A binder to this face of a bacterial PemK-like protein must cope with mixed chemistry. Lysine and arginine lie among hydrophobic side chains and strands with exposed backbone, so charge, shape and hydrogen bonding all have to be reconciled.

Target sequence: MSGKITYKQRDIVLTKFPFSNLVDFKVRPVLVLSKNSYNRKYADVIVCAVTSNLEESEYGHTITTASLEEGHLKLTNKIRVDAIANIEQAIIIKKIGCLKSALFNKVLKMIDTLFIDIK

Starting nanobody: QVQLQESGGGLVQAGGSLRLSCAASGRDANIDYWGWYRQAPGKERELVATIYGKDDIEYADSVRGRFTIARDNAKNTVYLQMNSLNPEDTAVYYCNALKEQEGSADYDEYWGQGTQVTVSS

Modelled complex:
Amino acid sequence: MSGKITYKQRDIVLTKFPFSNLVDFKVRPVLVLSKNSYNRKYADVIVCAVTSNLEESEYGHTITTASLEEGHLKLTNKIRVDAIANIEQAIIIKKIGCLKSALFNKVLKMIDTLFIDIK
Amino acid sequence: QVQLQESGGGLVQAGGSLRLSCAASGRDANIDYWGWYRQAPGKERELVATIYGKDDIEYADSVRGRFTIARDNAKNTVYLQMNSLNPEDTAVYYCNALKEQEGSADYDEYWGQGTQVTVSS
């Protein structure tokens, strides 16, 4: 019996992700943004990047293992809410953690500020 | 570079047991996540088990309670103890290793060449 996995909102997963040169891929963490009903229905999920680059970023949010409901992070990381992508669930390698609900809500608010031009 | 070599596959009767091993060699063979995957003919490769550290272990539902993953860091080796085997477990089993790049959240991924497990009724 095949053991396919459907990934859930707030999961942090490892996936192959292209560099800007579109030839090289790295396995890197991403945060699943799309809601569970979307993820169950479609082959893709909507994600944003997680990076160890801690340079100041208006649309970045710092996380550690304490930010996770499950799992662990070896390093302090930053969620880049402006680094959004659509990826196939089939290229995801594994789940490494899950972001706490309260922190995920902050991520959603940050995404709102990215798209809503309110002065 | 890291190279992975599986061993321990073979033919076994239903209800039997096998133990798979996978050893990492090469420069900087300190592995963060070990995994076992399997692929039966005509099917997609599927997760069997993963391990991080001593006790961060995940199993596919189809093998939970029958298979046990364990690692020996001194030997850079991961094991898969497979008990109560049934014909549906017949597949090529692949070792997978993820090694976090120094100072980065990125990982290098390595695969073994696979070892055949055949469970006869």

All structures and outcomes here are computed, and none has been tested at the bench. Numbering runs sequentially along each chain and follows no antibody scheme. Each trial alters the nanobody and is compared with the running best, which changes only when a replacement is kept.

## Trial 1: Ser104

What does leucine in place of Ser104 do in CDR3?

Result: The design ranks lower. Serine only grazes target Ser52 and Leu75, and with leucine the complex cannot be placed reliably. This spot may need a small side chain.

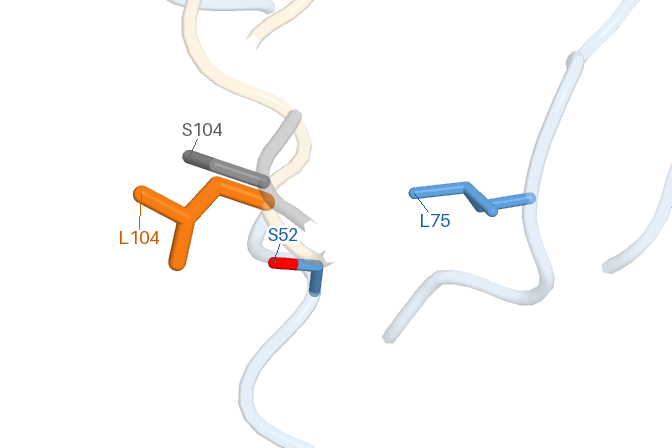
Leucine in place of Ser104 near Ser52 and Leu75, with the old side chain gray, the new one orange and target residues blue. Here and below, any dashes link polar atoms that lie close in one sampled model; the text follows the consensus of the predictions, so the two can differ.

## Trial 2: Leu98

How does histidine in place of Leu98 fare in CDR3?

Result: Predicted affinity falls. Leucine rests against target Ile93, while the histidine variant has no dependable binding mode. A polar ring is probably a poor partner for that hydrophobic surface.

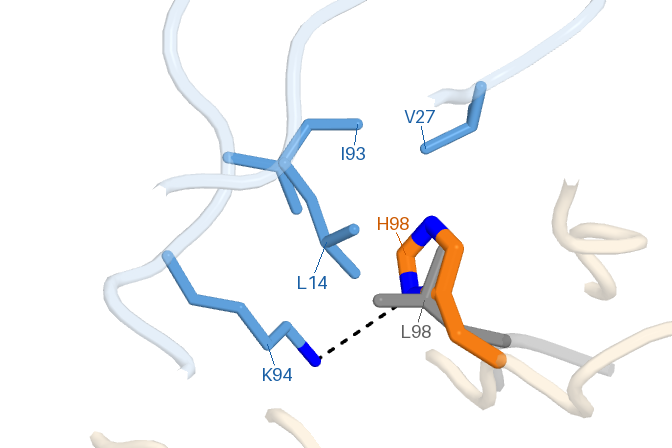
Histidine in place of Leu98, with target Leu14, Val27, Ile93 and Lys94.

## Trial 3: Glu100

What follows from glutamine in place of Glu100, also in CDR3?

Result: Predicted affinity rises, and the replacement is kept. Glutamine still lies against target Lys74 but gives up the salt bridge, while binder Asp106 gains one with target Lys26. Binder Asp32 already pairs with Lys74, so a second acid may be unnecessary.

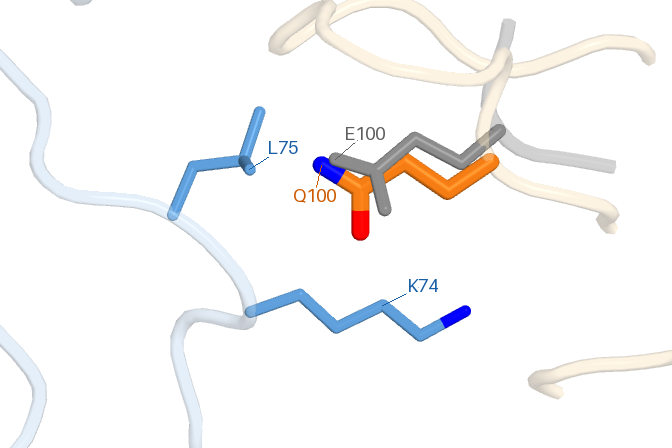
Glutamine in place of Glu100, with target Lys74 and Leu75.

## Trial 4: Asp106

Does glutamate in place of Asp106 matter in CDR3?

Result: The replacement is predicted to be neutral and is not kept. Aspartate forms salt bridges with target Lys26 and Arg28. The longer glutamate retains the Arg28 bridge and merely leans on Lys26, which suggests that Arg28 is the more important partner.

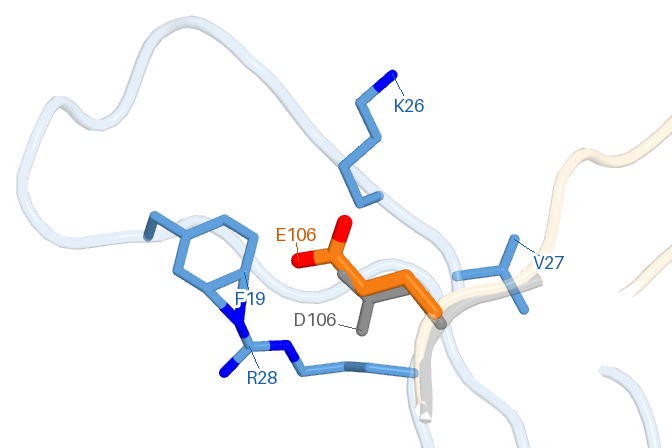
Glutamate in place of Asp106, with target Lys26, Val27 and Arg28.

## Trial 5: Tyr52, Asp108 and Glu109

What comes of serine in place of Tyr52 in CDR2, with tyrosine in place of Asp108 and glutamine in place of Glu109 in CDR3?

Result: The combination is predicted to boost binding, and all three carry forward. Tyr108 lies against target Phe25 and Lys26, where aspartate had no lasting contact. Gln109 makes a backbone hydrogen bond with Phe25 and rests on target Ile93, which glutamate only brushed. Ser52 loses tyrosine's contact with target His72, but binder Lys54 takes it up. Target Lys26 also trades binder Asp106 for a hydrogen bond from binder Gln101. Better coverage around Phe25 may explain the gain, though no single replacement can be credited.

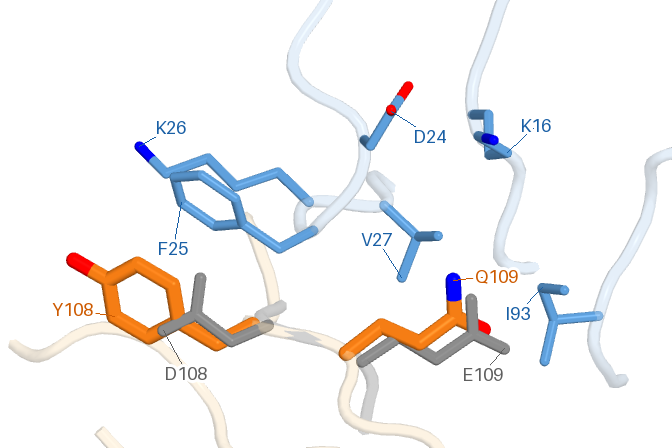
Tyrosine in place of Asp108 and glutamine in place of Glu109, with target Phe25, Lys26, Val27 and Ile93.

## Trial 6: Leu98

What about isoleucine in place of Leu98?

Result: This variant ranks lower. Leucine now sits against target Lys94, and isoleucine keeps that contact while adding target Leu14. The contacts do not explain the drop, though branching nearer the backbone may fit less well.

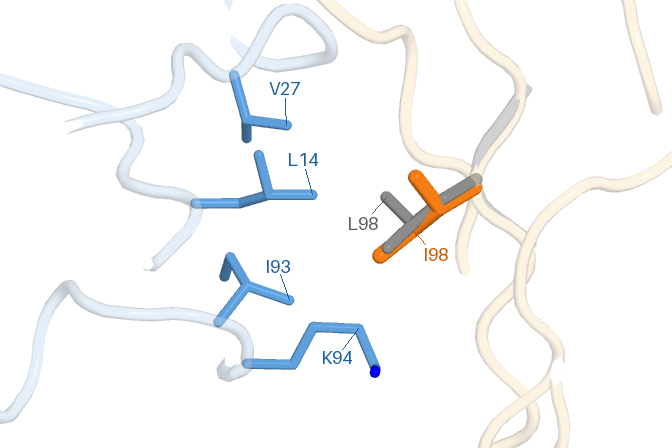
Isoleucine in place of Leu98, with target Leu14, Val27, Ile93 and Lys94.

## Trial 7: Asp32

How does CDR1 respond to tyrosine in place of Asp32?

Result: The replacement is predicted to be deleterious. The salt bridge to target Lys74 disappears, and tyrosine only skims target His72. Despite new contacts elsewhere, removing the remaining acid paired with Lys74 appears costly.

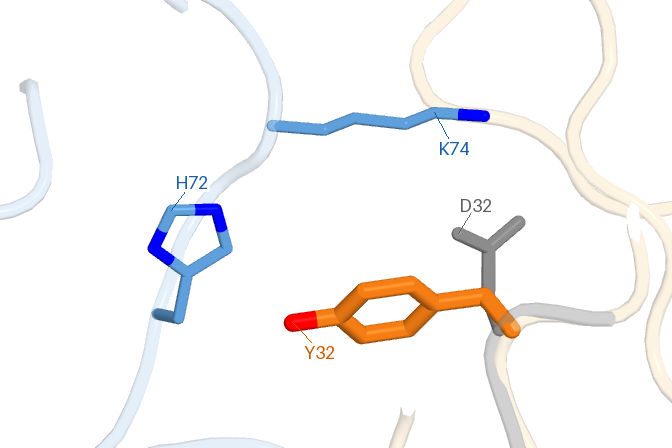
Tyrosine in place of Asp32, with target His72 and Lys74.

## Trial 8: Thr50

What is the effect of lysine in place of Thr50 in CDR2?

Result: Predicted affinity falls sharply. Threonine nestles against target Lys94, whereas lysine hardly reaches it, and binder Tyr37 loses its hydrogen bond to the backbone of target Ile93. A long, positive side chain probably suits this lysine-bearing patch poorly.

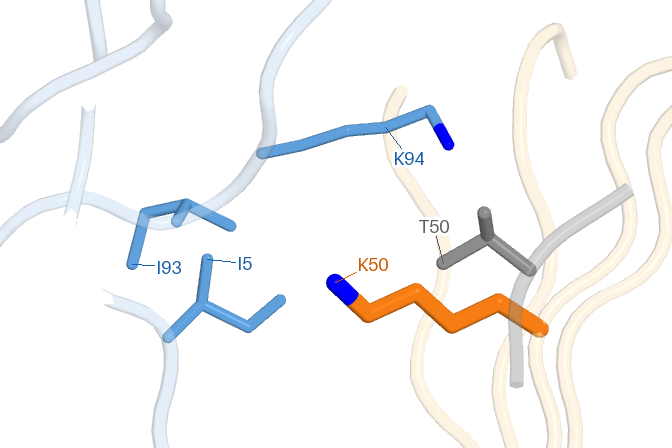
Lysine in place of Thr50, with target Ile5, Ile93 and Lys94.

## Trial 9: Ala105

What happens with arginine in place of Ala105 in CDR3?

Result: It is predicted to diminish binding. Alanine fits against target Pro29, Thr51 and Ser52, with a backbone hydrogen bond to Ser52. Arginine exchanges that bond for one to the backbone of target Val50 and brings its charge close to target Arg28. Repulsion is a likely cause.

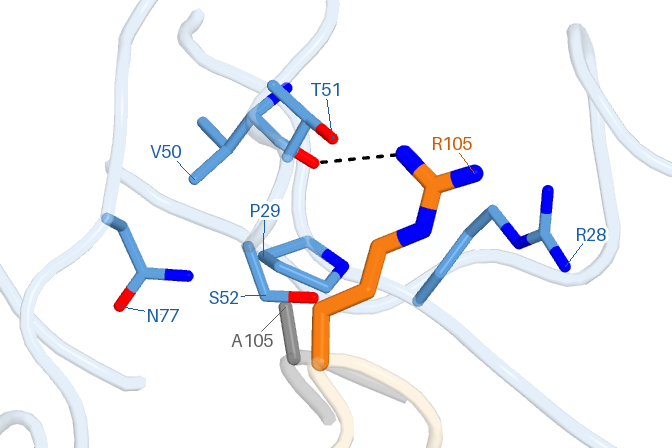
Arginine in place of Ala105, with target Arg28, Pro29, Val50, Thr51 and Ser52.

## Trial 10: Leu98

Where does tryptophan in place of Leu98 leave the design?

Result: It ranks far lower. Leucine lies on target Lys94, but with tryptophan no trustworthy arrangement of the chains emerges. The large ring may simply not fit.

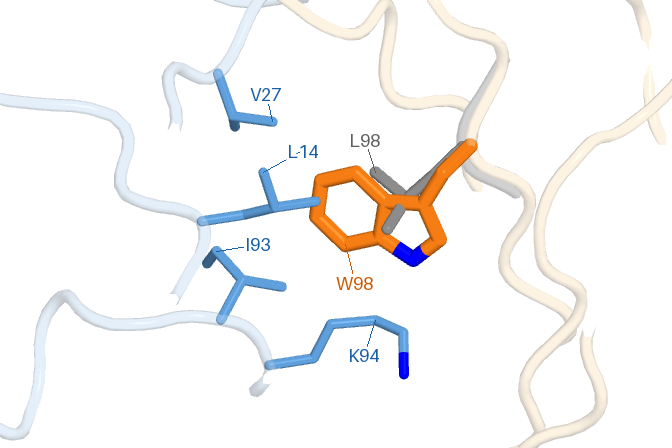
Tryptophan in place of Leu98, with target Leu14, Val27, Ile93 and Lys94.

## Trial 11: Ala29

Does valine in place of Ala29 make a difference in CDR1?

Result: The replacement is predicted to be beneficial and joins the running best. Neither side chain stays in touch with the target, so contacts offer no explanation. An effect on the loop's shape is possible.

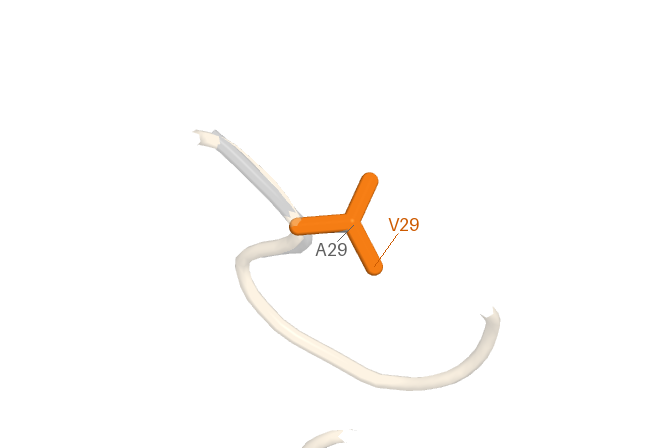
Valine in place of Ala29, with no target residue near enough to draw.

## Trial 12: Asn96

What does histidine in place of Asn96 do at the base of CDR3?

Result: Predicted affinity falls. Both side chains just graze target Ile93, but neighbouring contacts shift. Binder Leu47 and Thr50 lose, respectively, their packing and hydrogen bond with target Lys94, while Gln109 leaves Ile93 for target Asp24 and Phe25. The bulkier ring may act indirectly.

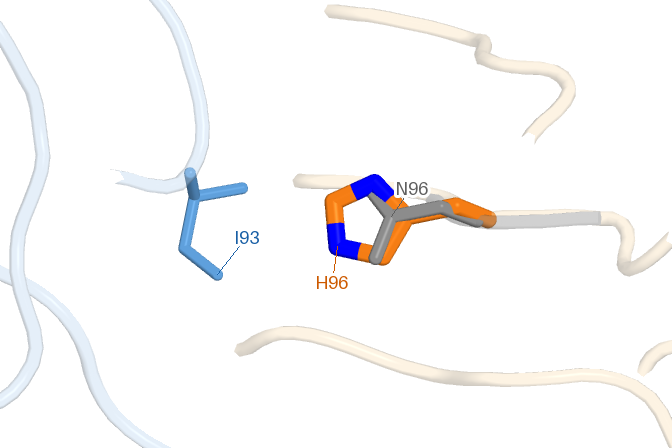
Histidine in place of Asn96, with target Ile93.

## Trial 13: Tyr107

How does arginine in place of Tyr107 fare in CDR3?

Result: The variant ranks much lower. Tyrosine covers target Leu14 and pairs its backbone with target Val27, while arginine leaves the binding mode uncertain. A positive charge probably suits neither this hydrophobic patch nor nearby target Arg28.

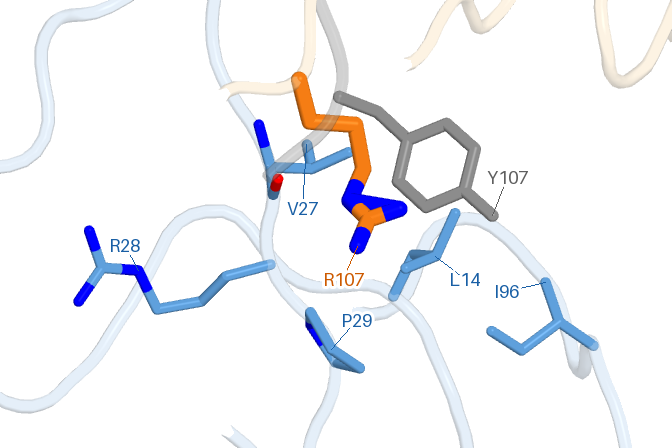
Arginine in place of Tyr107, laid onto the earlier design's pose, with target Leu14, Val27, Arg28 and Ile96.

## Trial 14: Tyr107

And serine in place of Tyr107?

Result: Predicted affinity falls steeply. The backbone hydrogen bond to target Val27 survives, but the contact with target Leu14 goes, as does that of binder Leu47 with target Lys94. Backbone pairing alone seems insufficient.

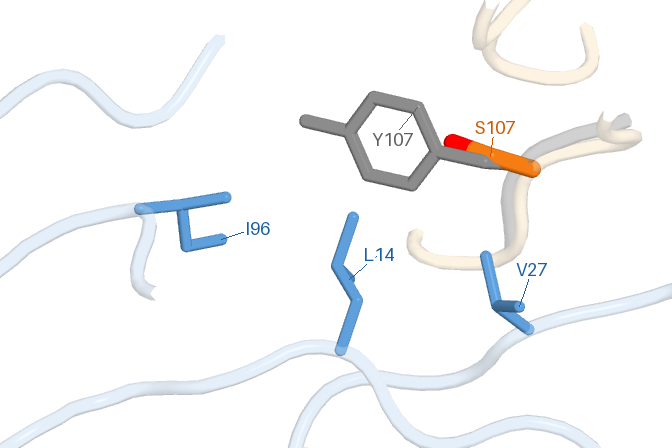
Serine in place of Tyr107, with target Leu14, Val27 and Ile96.

## Trial 15: Thr50, Lys54 and Asp106

What follows from tryptophan in place of Thr50 and glutamate in place of Lys54 in CDR2, together with leucine in place of Asp106?

Result: The set is predicted to be strongly deleterious. Each position keeps its neighbour on the target: Lys94, His72 and Arg28, respectively. However, threonine's hydrogen bond to Lys94 and aspartate's salt bridge to Arg28 both vanish. These polar losses are plausible causes, but their effects cannot be separated.

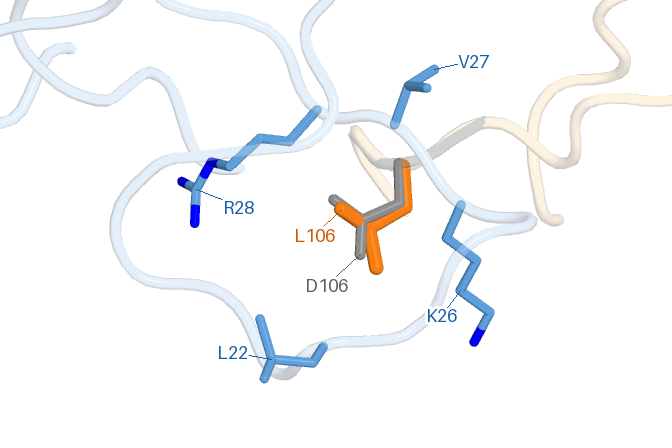
Leucine in place of Asp106, with target Lys26, Val27 and Arg28.

## Trial 16: Tyr107

What changes with phenylalanine in place of Tyr107?

Result: The ranking is about level, and tyrosine stays. Phenylalanine preserves both the packing on target Leu14 and the backbone bond to target Val27. Taken with serine and arginine, this suggests that the ring matters and the hydroxyl is dispensable.

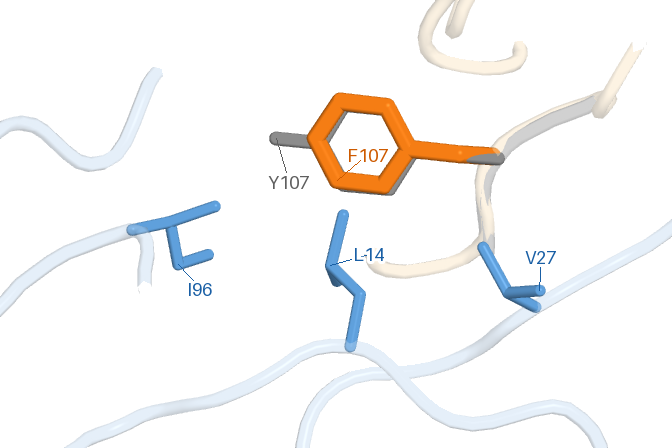
Phenylalanine in place of Tyr107, with target Leu14, Val27 and Ile96.

## Trial 17: Tyr33, Ser104 and Asp106

What comes of arginine in place of Tyr33 in CDR1, asparagine in place of Ser104 and asparagine in place of Asp106?

Result: Together they are predicted to diminish binding greatly, and the complex cannot be modelled with confidence. They remove a ring lying on target Lys94 and Ile96, enlarge a residue beside target Ser52 and Leu75, and neutralize the partner of target Arg28. Any of these could contribute.

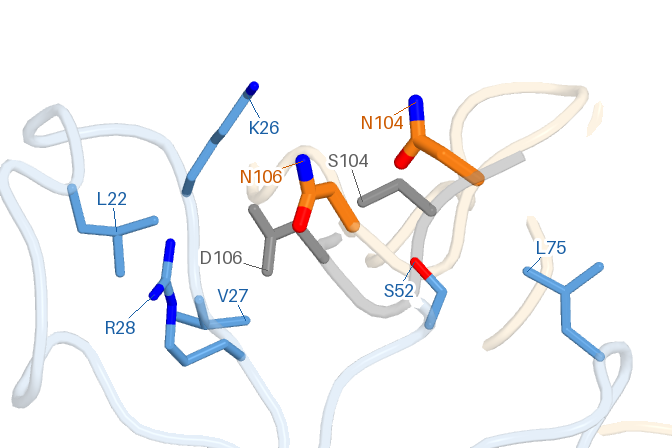
Asparagine in place of Ser104 and of Asp106, laid onto the earlier design's pose, with target Lys26, Arg28, Ser52 and Leu75.

## Trial 18: Leu98

How does valine in place of Leu98 compare?

Result: It ranks far lower. The shorter side chain leaves target Lys94 and only brushes target Leu14, and binder Leu47 and Thr50 lose interactions with Lys94 too. Since histidine, isoleucine and tryptophan also rank below it, leucine's particular length and shape seem to matter.

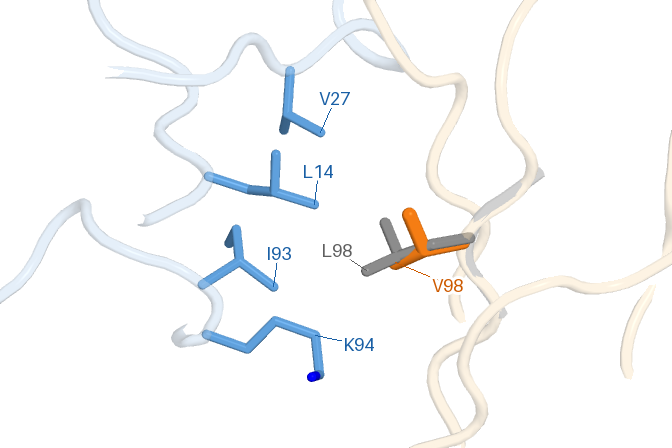
Valine in place of Leu98, with target Leu14, Val27, Ile93 and Lys94.

## What this target wants

The best design overall comes from trial 11 and carries Val29, Ser52, Gln100, Tyr108 and Gln109. It ranks far higher than the starting nanobody, and its interface is predicted with confidence.

Final sequence: QVQLQESGGGLVQAGGSLRLSCAASGRDVNIDYWGWYRQAPGKERELVATISGKDDIEYADSVRGRFTIARDNAKNTVYLQMNSLNPEDTAVYYCNALKQQEGSADYYQYWGQGTQVTVSS

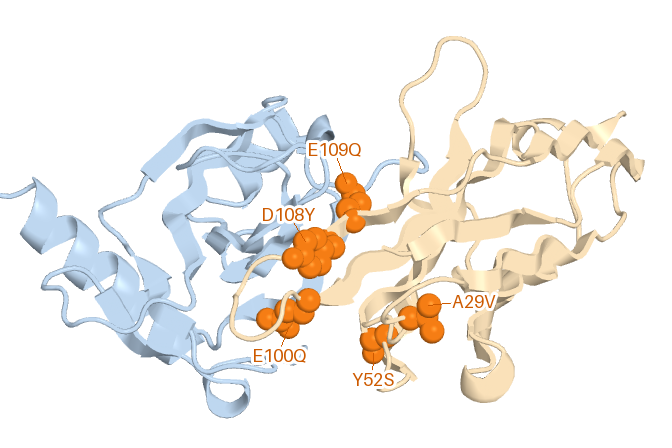
The whole final complex, with the target pale blue, the binder pale orange and side chains that differ from the start as orange spheres.

The predictions favor a CDR3 that pairs its backbone with target Phe25, Val27 and Ser52. Along it, they prefer an aromatic ring at binder position 107 over target Leu14, an acid at 106 facing target Arg28, and small residues at 104 and 105. Tyr108 and Gln109 cover the area around target Phe25, though they are tested only in combination.

Around target Ile93 and Lys94, the favored binder residues are leucine at 98, threonine at 50 and asparagine at 96, with Tyr33, Tyr37 and Leu47 supplying further contacts. At target Lys74, the preference is for aspartate at binder position 32 beside neutral glutamine at 100. Valine at 29 is favored without any direct contact.

The predictions argue against positive side chains at binder positions 50, 105 and 107, against losing the ring at 107, and against reshaping Leu98, even with a close hydrophobic relative.